The starting design was an antibody Fv, with a heavy chain (HC) and a light chain (LC), modelled against a gas vesicle synthesis family protein from the Bacteroidota/Chlorobiota group.

Target: MSKIITIRNTVVAFLKENVQTADVTVIRVEKSGDTWKTVSEVYEDDSFLKSMNLPPKKIRLFYAVTVDSDLEVISFSRLSTYDDSESENN

Starting design: VH: QVQLRESGPGLVKPSQTLSLTCTVSGDLSYFNVKPWNWIRQRPGRGLEWIGYIIAGGVTFYNPSLRSRIAISLETAKNQLSLRLSSVSAADTAIYYCARKDGRYSPGSYWSYFDFWGQGTLVTVSS VL: DIQMTQSPSSLSASVGDRVTITCRASHNISNSLNWYQQKPGKAPKLLIYAASNLQSGVPSRFSGSGSRTDFTLTISSLQPEDFAAYYCQQSYSKPYTFGQGTRLEIK

Predicted structure:
């Protein structure tokens, strides 16, 4: 299995465990020294609508996850803006 | 090696809010990437997962307690906290904080609670 | 929620005995089951993860088996320090749930 596929699968498994959703798409994978920096797109239920017991709508969120060569997640954060393909950045 | 230690008042009156702090020490290199959990052990009822927090403030709560729980993380102090509102005698328990860790395996992600605090007893009584 | 049922609730055995504790899940949890040991006044300690993988530092007399809904913890030759409570715990889906525990007493 290619290294990129292995990194994607690790990141998907990590996010599915730690973000309440089945909708995870890794949209960017970059090698940086001995680590892999990734960005994933995630669709989550709007927590306000859920707390009000209203029909759920999903909101789109982006997560940055860095994985080392041993497949350990070494950093994890929610991005405040979409930063793929010339999108606005923080 | 990571060490966890719970602290807080041992006695809480009914209808009040239970507040606990867990201080994490030792190897903090994964503090911002591992989920930090609260788990309680009620008399005669065994262990119950309360919820966890991971860096960035993402939380997951047991649905049975969700309306009464707030878990927060203070990274500058290497601490996590639990607030449980509107307590009753049914909330009397030993409260543990614990780190969740995991391993990638083909087709799955295995997780488990690898480090636990020693626990703190909280009694809810008039 | 996935309910975890352990049996027996308690048992007594002699040093050197082979001991078996079972855990049944209400739903298929694949191999996402962990076993913990808890001694009096102490926090639980991880013994086995993912049904059969021995945690580092745990004696080889402990082993786990099973998949889907039926799981077993085995102690091949009971030692005096194995007097404890044992809990299974599923990590397949939230909320994570524990069995009610098995108390092992040494005769």
């Amino acid at each position: 299995m290619s290294k990129i596929i292995t990194i994607r699968n690790t990141v998907v498994a990590f996010l599915k465990e730690n973000v309440q959703t089945a909708d995870v798409t890794v949209i960017r994978v970059e090698k940086s020294g001995d680590t892999w920096k990734t960005v994933s797109e995630v669709y989550e239920d709007d927590s306000f609508l859920k707390s009000m017991n209203l029909p759920p709508k999903k909101i789109r969120l982006f997560y940055a996850v860095t994985v080392d060569s041993d497949l350990e997640v070494i950093s994890f954060s929610r991005l405040s803006t979409y930063d793929d393909s010339e999108s606005e950045n923080n | 090696q990571v060490q966890l230690r719970e602290s807080g008042p041992g006695l809480v009156k009914p209808s009040q809010t239970l507040s606990l702090t867990c201080t994490v020490s030792g190897d903090l290199s994964y503090f911002n990437v591992k989920p930090w959990n609260w788990i309680r052990q009620r008399p005669g009822r065994g262990l119950e997962w309360i919820g966890y927090i991971i860096a960035g403030g993402v939380t997951f709560y047991n649905p049975s307690l969700r309306s009464r729980i707030a878990i927060s993380l203070e990274t500058a102090k290497n601490q996590l906290s639990l607030r449980l509102s509107s307590v009753s005698a049914a909330d009397t328990a030993i409260y543990y904080c614990a780190r969740k860790d995991g391993r990638y395996s083909p087709g799955s992600y295995w997780s488990y609670f690898d480090f636990w605090g020693q626990g703190t007893l909280v009694t809810v009584s008039s | 929620d996935i309910q975890m049922t352990q049996s027996p609730s308690s048992l007594s055995a002699s040093v050197g005995d082979r001991v078996t504790i079972t855990c049944r899940a209400s739903h298929n949890i694949s191999n996402s089951l962990n076993w913990y040991q808890q001694k009096p006044g102490k926090a639980p300690k991880l013994l086995i993860y993912a049904a059969s993988n021995l945690q580092s530092g745990v004696p080889s007399r402990f082993s786990g088996s099973g998949s889907r809904t039926d799981f077993t913890l085995t102690i091949s030759s009971l030692q005096p320090e194995d007097f404890a409570a044992y809990y299974c715990q599923q990590s397949y889906s939230k909320p994570y749930t524990f069995g009610q525990g098995t108390r092992l007493e040494i005769k």

Numbering runs sequentially along each chain, and residues without an HC or LC label belong to the target. All structures and outcomes here were computed, and none was confirmed by experiment.

HC CDR3 lay along the target helix bearing Asn9, Thr10, Ala13 and Glu17. HC Lys100 formed a salt bridge with Glu17, which also accepted hydrogen bonds from LC Tyr96 and other neighbors. HC CDR1 covered Glu72 through Ser75, where a loop runs into a strand, while HC CDR2 reached Asn18, Gln20 and Phe76.

## Design 1: HC K34D + HC S111D

HC Lys34 in CDR1 had formed a salt bridge with Glu72, and HC Ser111 in CDR3 a hydrogen bond with Glu17. With aspartate at both positions, the design was predicted to bind far worse, and it could not be placed reliably. Each mutation put negative charge beside a glutamate, so repulsion was plausible, though their effects could not be separated.

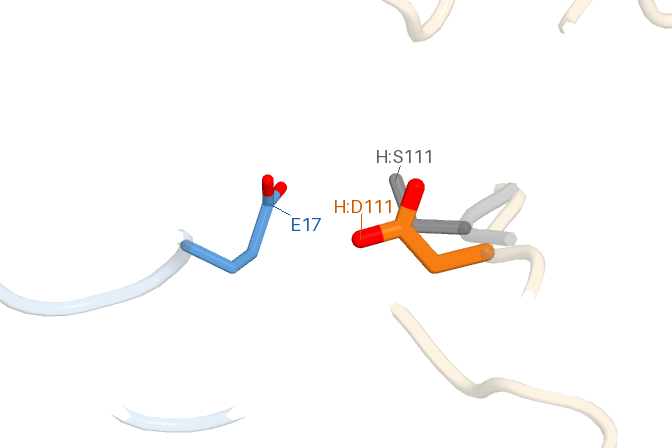
HC S111D near Glu17, laid onto the parent's pose, with the old side chain gray, the new one orange and target residues blue. In every panel, a dashed line is a polar contact in that particular model; the discussion ignores those that don't recur across predictions.

## Design 2: HC Y30D + HC Y104W

HC Tyr30 in CDR1 had rested against Ile74, and HC Tyr104 in CDR3 against Asn9, Thr10 and Ala13. Predicted binding was far worse, with no dependable arrangement of the complex. Aspartate may have been unwelcome near Glu72, or tryptophan too bulky for the helix face.

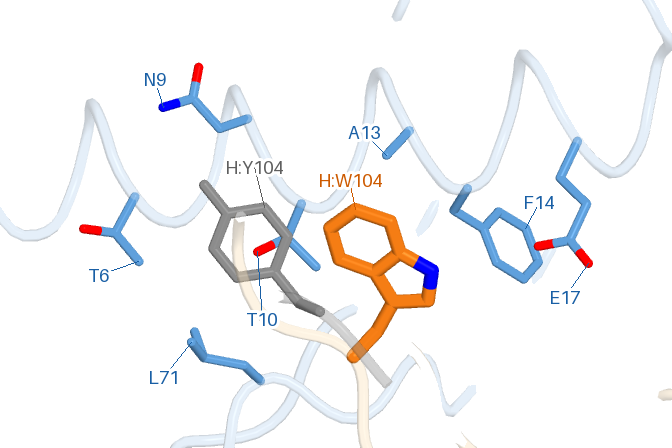
HC Y104W with target residues including Asn9, Thr10 and Ala13.

## Design 3: HC Y104R

This time HC Tyr104 alone was changed, exchanging its ring on the helix for arginine. The design was predicted to bind far worse, and its position was uncertain. A flexible, charged chain probably could not reproduce the fit of tyrosine over the small side chains of Thr10 and Ala13.

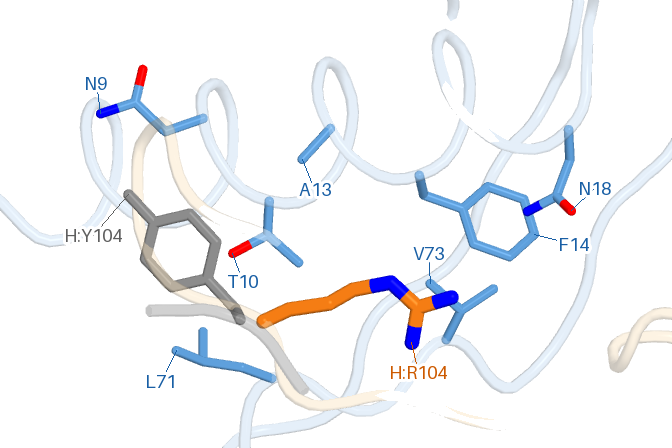
HC Y104R laid onto the parent's pose, near Asn9, Thr10 and Ala13.

## Design 4: HC Y104N

The same helix-facing tyrosine became asparagine, which is short and neutral. Predicted binding again fell far below that of the parent sequence, without a trustworthy pose. Since both charged and neutral replacements fared poorly, losing the ring's broad contact surface was the likely common cause.

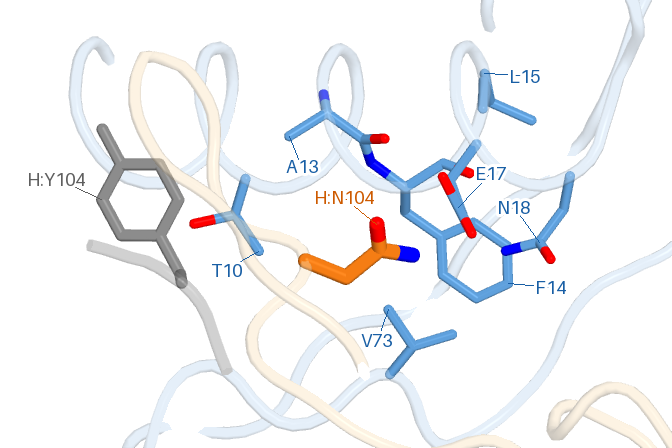
HC Y104N laid onto the parent's pose, near Thr10, Ala13 and Phe14.

## Design 5: HC I54L

HC Ile54 in CDR2 had touched Asn18 and Phe76. Its leucine replacement was predicted to bind better and became the parent sequence. HC Leu54 kept the Phe76 contact but lost Asn18 in this model, so added contacts did not explain the gain. Leucine branches farther from the backbone, which perhaps suited the aromatic ring.

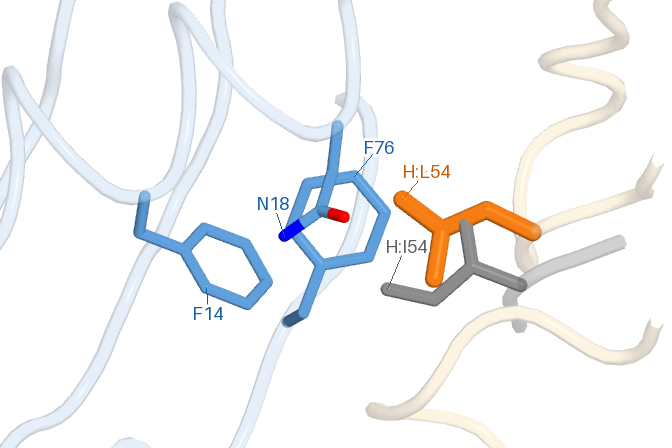
HC I54L with Phe14, Asn18 and Phe76.

## Design 6: HC Y52L + LC K94N

In the parent sequence, HC Tyr52 in CDR2 lay against Asn18 and hydrogen-bonded to its backbone, while LC Lys94 in CDR3 bonded to the backbone of Glu17. Changing both gave far worse predicted binding and no convincing placement. Leucine has no hydroxyl and asparagine lacks lysine's reach, so either mutation could have loosened the hold on the helix end.

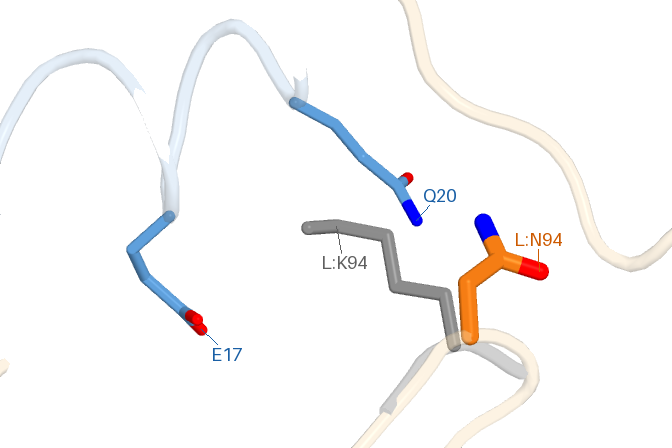
LC K94N laid onto the parent's pose, near Glu17 and Gln20.

## Design 7: HC A55G

HC Ala55 in CDR2 had only grazed Phe76. The glycine design was predicted to bind worse. That faint contact persisted, but HC Lys100 lost its hydrogen bond to Asn18, HC Tyr109 left Ala13, and HC Tyr104 traded Asn9 for Phe14. A more flexible CDR2 may have let the whole interface shift.

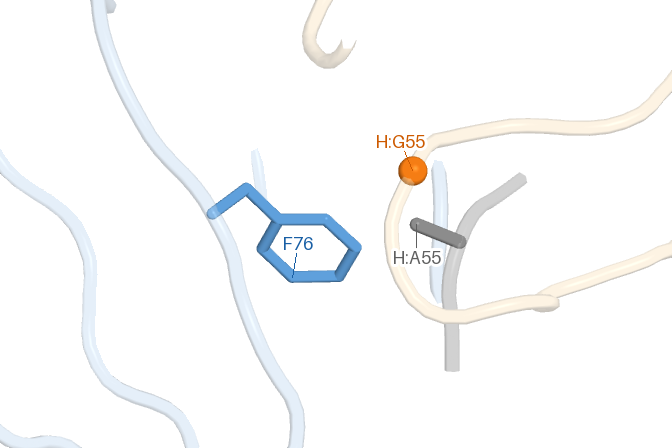
HC A55G beside Phe76.

## Design 8: HC V33A + HC V58I

HC Val33 in CDR1 had sat against Val73, Ile74 and Ser75, while HC Val58 in CDR2 had brushed Asn18, Val19 and Tyr63. Together the mutations were predicted to bind better, and both entered the parent sequence. HC Ala33 kept the same partners and HC Ile58 reached Phe76, although HC Tyr30 stopped resting against Glu72. A closer fit to the strand or extra nonpolar contact could have helped, but neither mutation was tried alone.

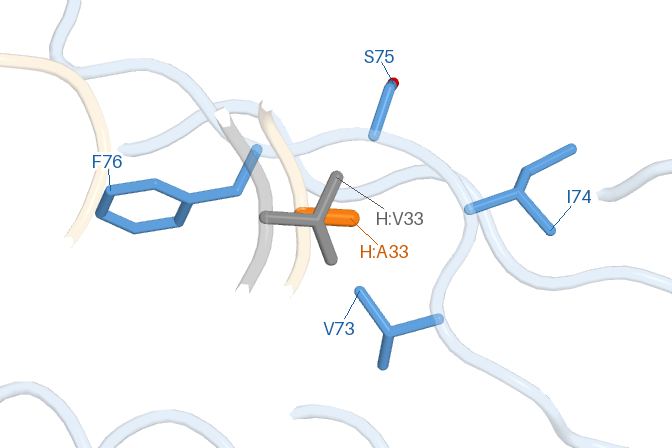
HC V33A with Val73, Ile74, Ser75 and Phe76.

## Design 9: HC F60G

HC Phe60 in CDR2 had covered Val19 and Gln20. Removing its side chain worsened predicted binding. HC Gly60 hardly reached Gln20, HC Pro35 and HC Lys100 lost their contacts with Asn18, and HC Tyr104 left Ala13, although HC Ile58 gained Tyr63. A side chain engaging Gln20 probably helped steady the wider interface.

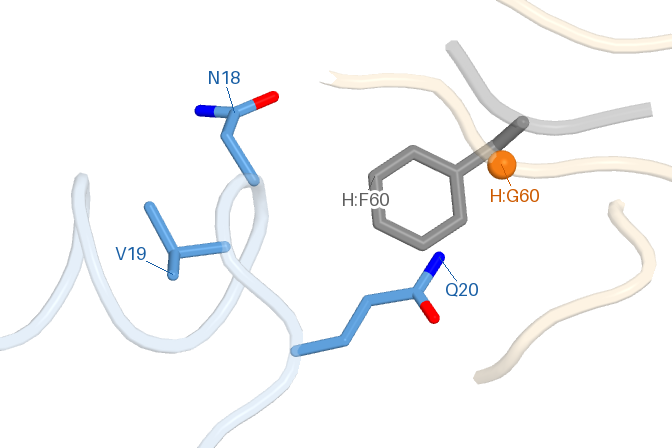
HC F60G with Asn18, Val19 and Gln20.

## Design 10: HC Y30R

By now HC Tyr30 hydrogen-bonded to Glu72 and leaned on Val73 and Ile74. With arginine there, the antibody was predicted to bind better, and this became the parent sequence. HC Arg30 formed a salt bridge with Glu72 and lay against both that residue and Ile74. Its charged tip likely suited the acidic loop while its aliphatic stem preserved nonpolar contact.

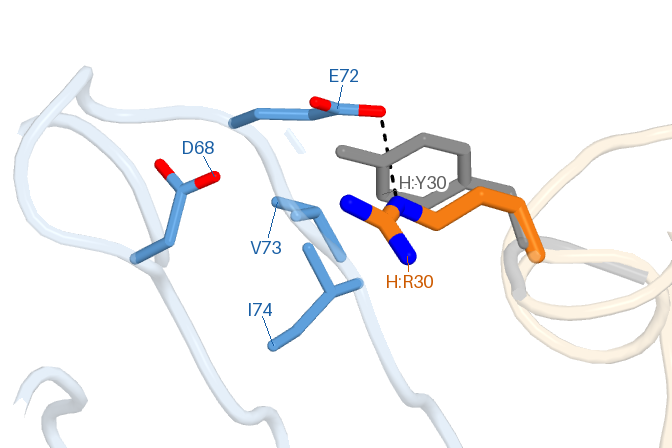
HC Y30R with Asp68, Glu72, Val73 and Ile74.

## Design 11: HC G57E

HC Gly57 in CDR2 had made no lasting contact with the target. Glutamate left predicted binding essentially unchanged and was not kept. It found no partner either, which probably explained why its charge was tolerated.

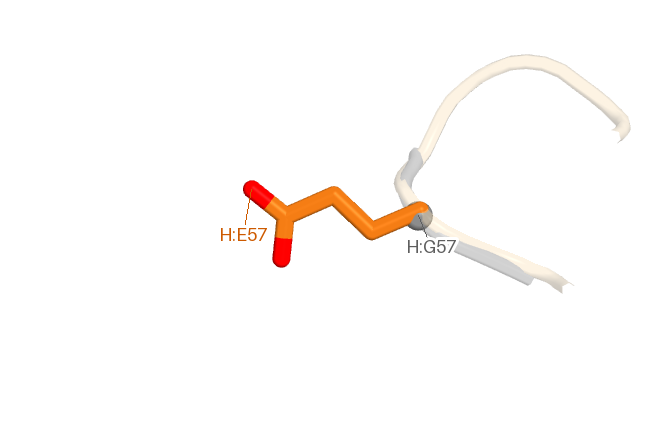
HC G57E, with no target residue close enough to draw.

## Design 12: HC A33L + HC A55W

HC Ala33 had fitted against Val73, Ile74 and Ser75, and HC Ala55 had skimmed Phe76. Enlarging both yielded a design predicted to bind far worse, with no reliable binding arrangement. Crowding against the strand was a likely cause, though either residue could have been responsible.

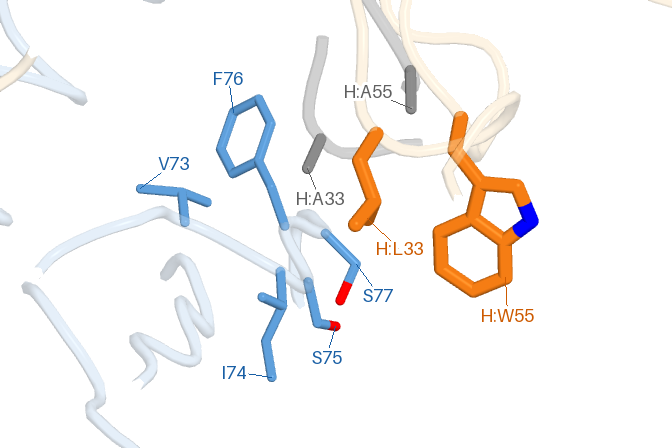
HC A33L + HC A55W with the target stretch from Val73 to Ser77.

## Design 13: HC F60N

HC Phe60, still over Val19 and Gln20, became asparagine. The design was predicted to bind about as well as the parent sequence, which was retained. HC Asn60 lay against Gln20 and hydrogen-bonded to it, while LC Lys94 exchanged its Gln20 hydrogen bond for a salt bridge with Glu17. Unlike glycine, asparagine still engaged Gln20, suggesting that polar contact could stand in for the ring.

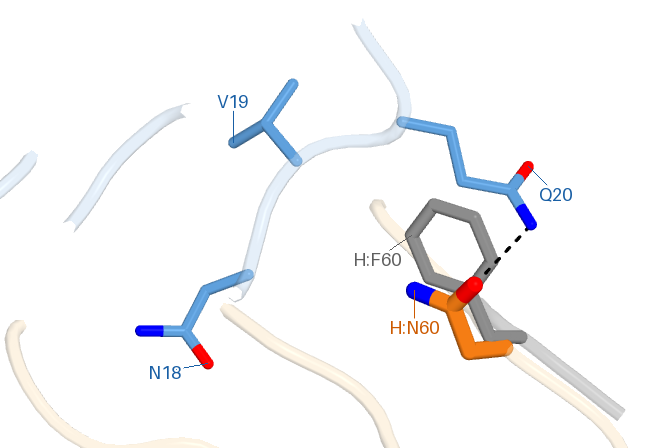
HC F60N with Asn18, Val19 and Gln20.

## Design 14: HC D101G

HC Asp101 in CDR3 had no persistent target partner. Replacing it with glycine made little difference to predicted binding, and the mutation was set aside. HC Gly101 also stayed clear of the target, so this side chain seemed dispensable despite neighboring HC Lys100.

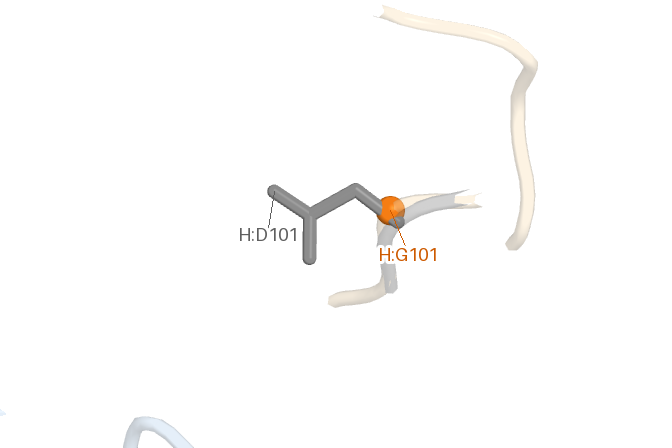
HC D101G, with no target residue near enough to be shown.

## Design 15: HC Y52L + HC Y109N

HC Tyr52 had held Asn18 through close contact and a backbone hydrogen bond, and HC Tyr109 in CDR3 had covered Ala13, Phe14 and Glu17. The pair was predicted to bind far worse. HC Leu52 lost steady contact, HC Asn109 only brushed Ala13 and Glu17, and the salt bridge from HC Lys100 to Glu17 disappeared. New contacts from HC Phe60 and HC Tyr104 apparently could not compensate. Both designs containing HC Y52L fared poorly, but it was never isolated.

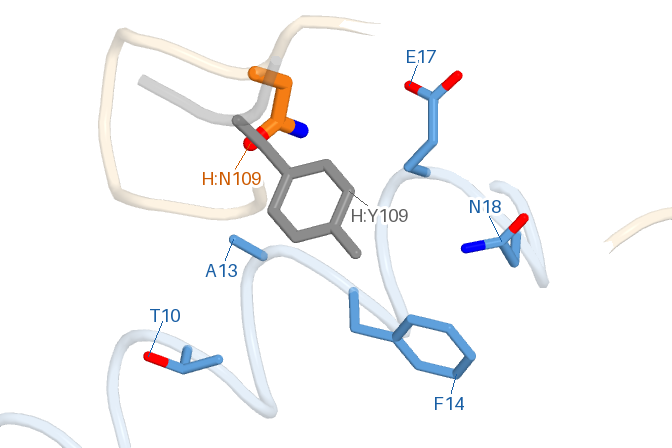
HC Y109N with target residues including Ala13, Phe14 and Glu17.

## What the predictions favored

The best design was Design 10, carrying HC Y30R + HC V33A + HC I54L + HC V58I. It was predicted to bind far better than the starting design, with moderate confidence in its interface.

Final design: VH: QVQLRESGPGLVKPSQTLSLTCTVSGDLSRFNAKPWNWIRQRPGRGLEWIGYILAGGITFYNPSLRSRIAISLETAKNQLSLRLSSVSAADTAIYYCARKDGRYSPGSYWSYFDFWGQGTLVTVSS VL: DIQMTQSPSSLSASVGDRVTITCRASHNISNSLNWYQQKPGKAPKLLIYAASNLQSGVPSRFSGSGSRTDFTLTISSLQPEDFAAYYCQQSYSKPYTFGQGTRLEIK

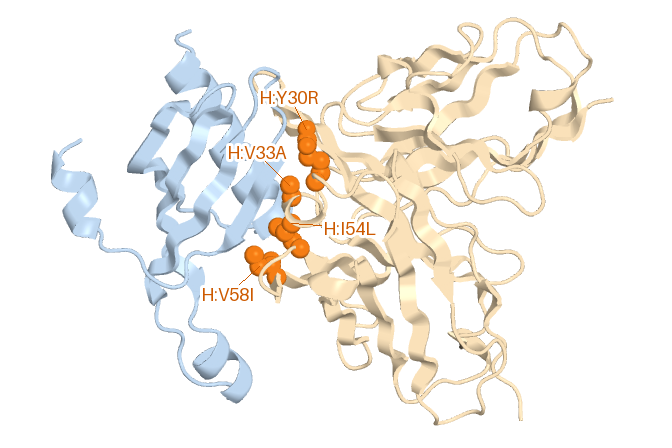
The final complex, with the target pale blue, the binder pale orange and side chains that differ from the start as orange spheres.

On the helix, the predictions favored tyrosine at HC 104 over arginine or asparagine. Evidence for keeping HC Tyr52, HC Tyr109 and LC Lys94 came only from paired mutations. Glu17 was met by hydrogen-bond donors and positive charge, notably LC Tyr96 and HC Lys100, and Glu72 by HC Arg30 and HC Lys34.

Along the strand, the favored arrangement was a small residue at HC 33 and aliphatic side chains around Phe76, with leucine at HC 54 and isoleucine at HC 58. Gln20 accepted either an aromatic or a hydrogen-bonding partner at HC 60, while HC 57 and HC 101 tolerated the changes tried. The predictions argued against glycine at HC 55 or HC 60 and, less directly, against acidic residues facing the glutamates or added bulk at HC 33 and HC 55 together.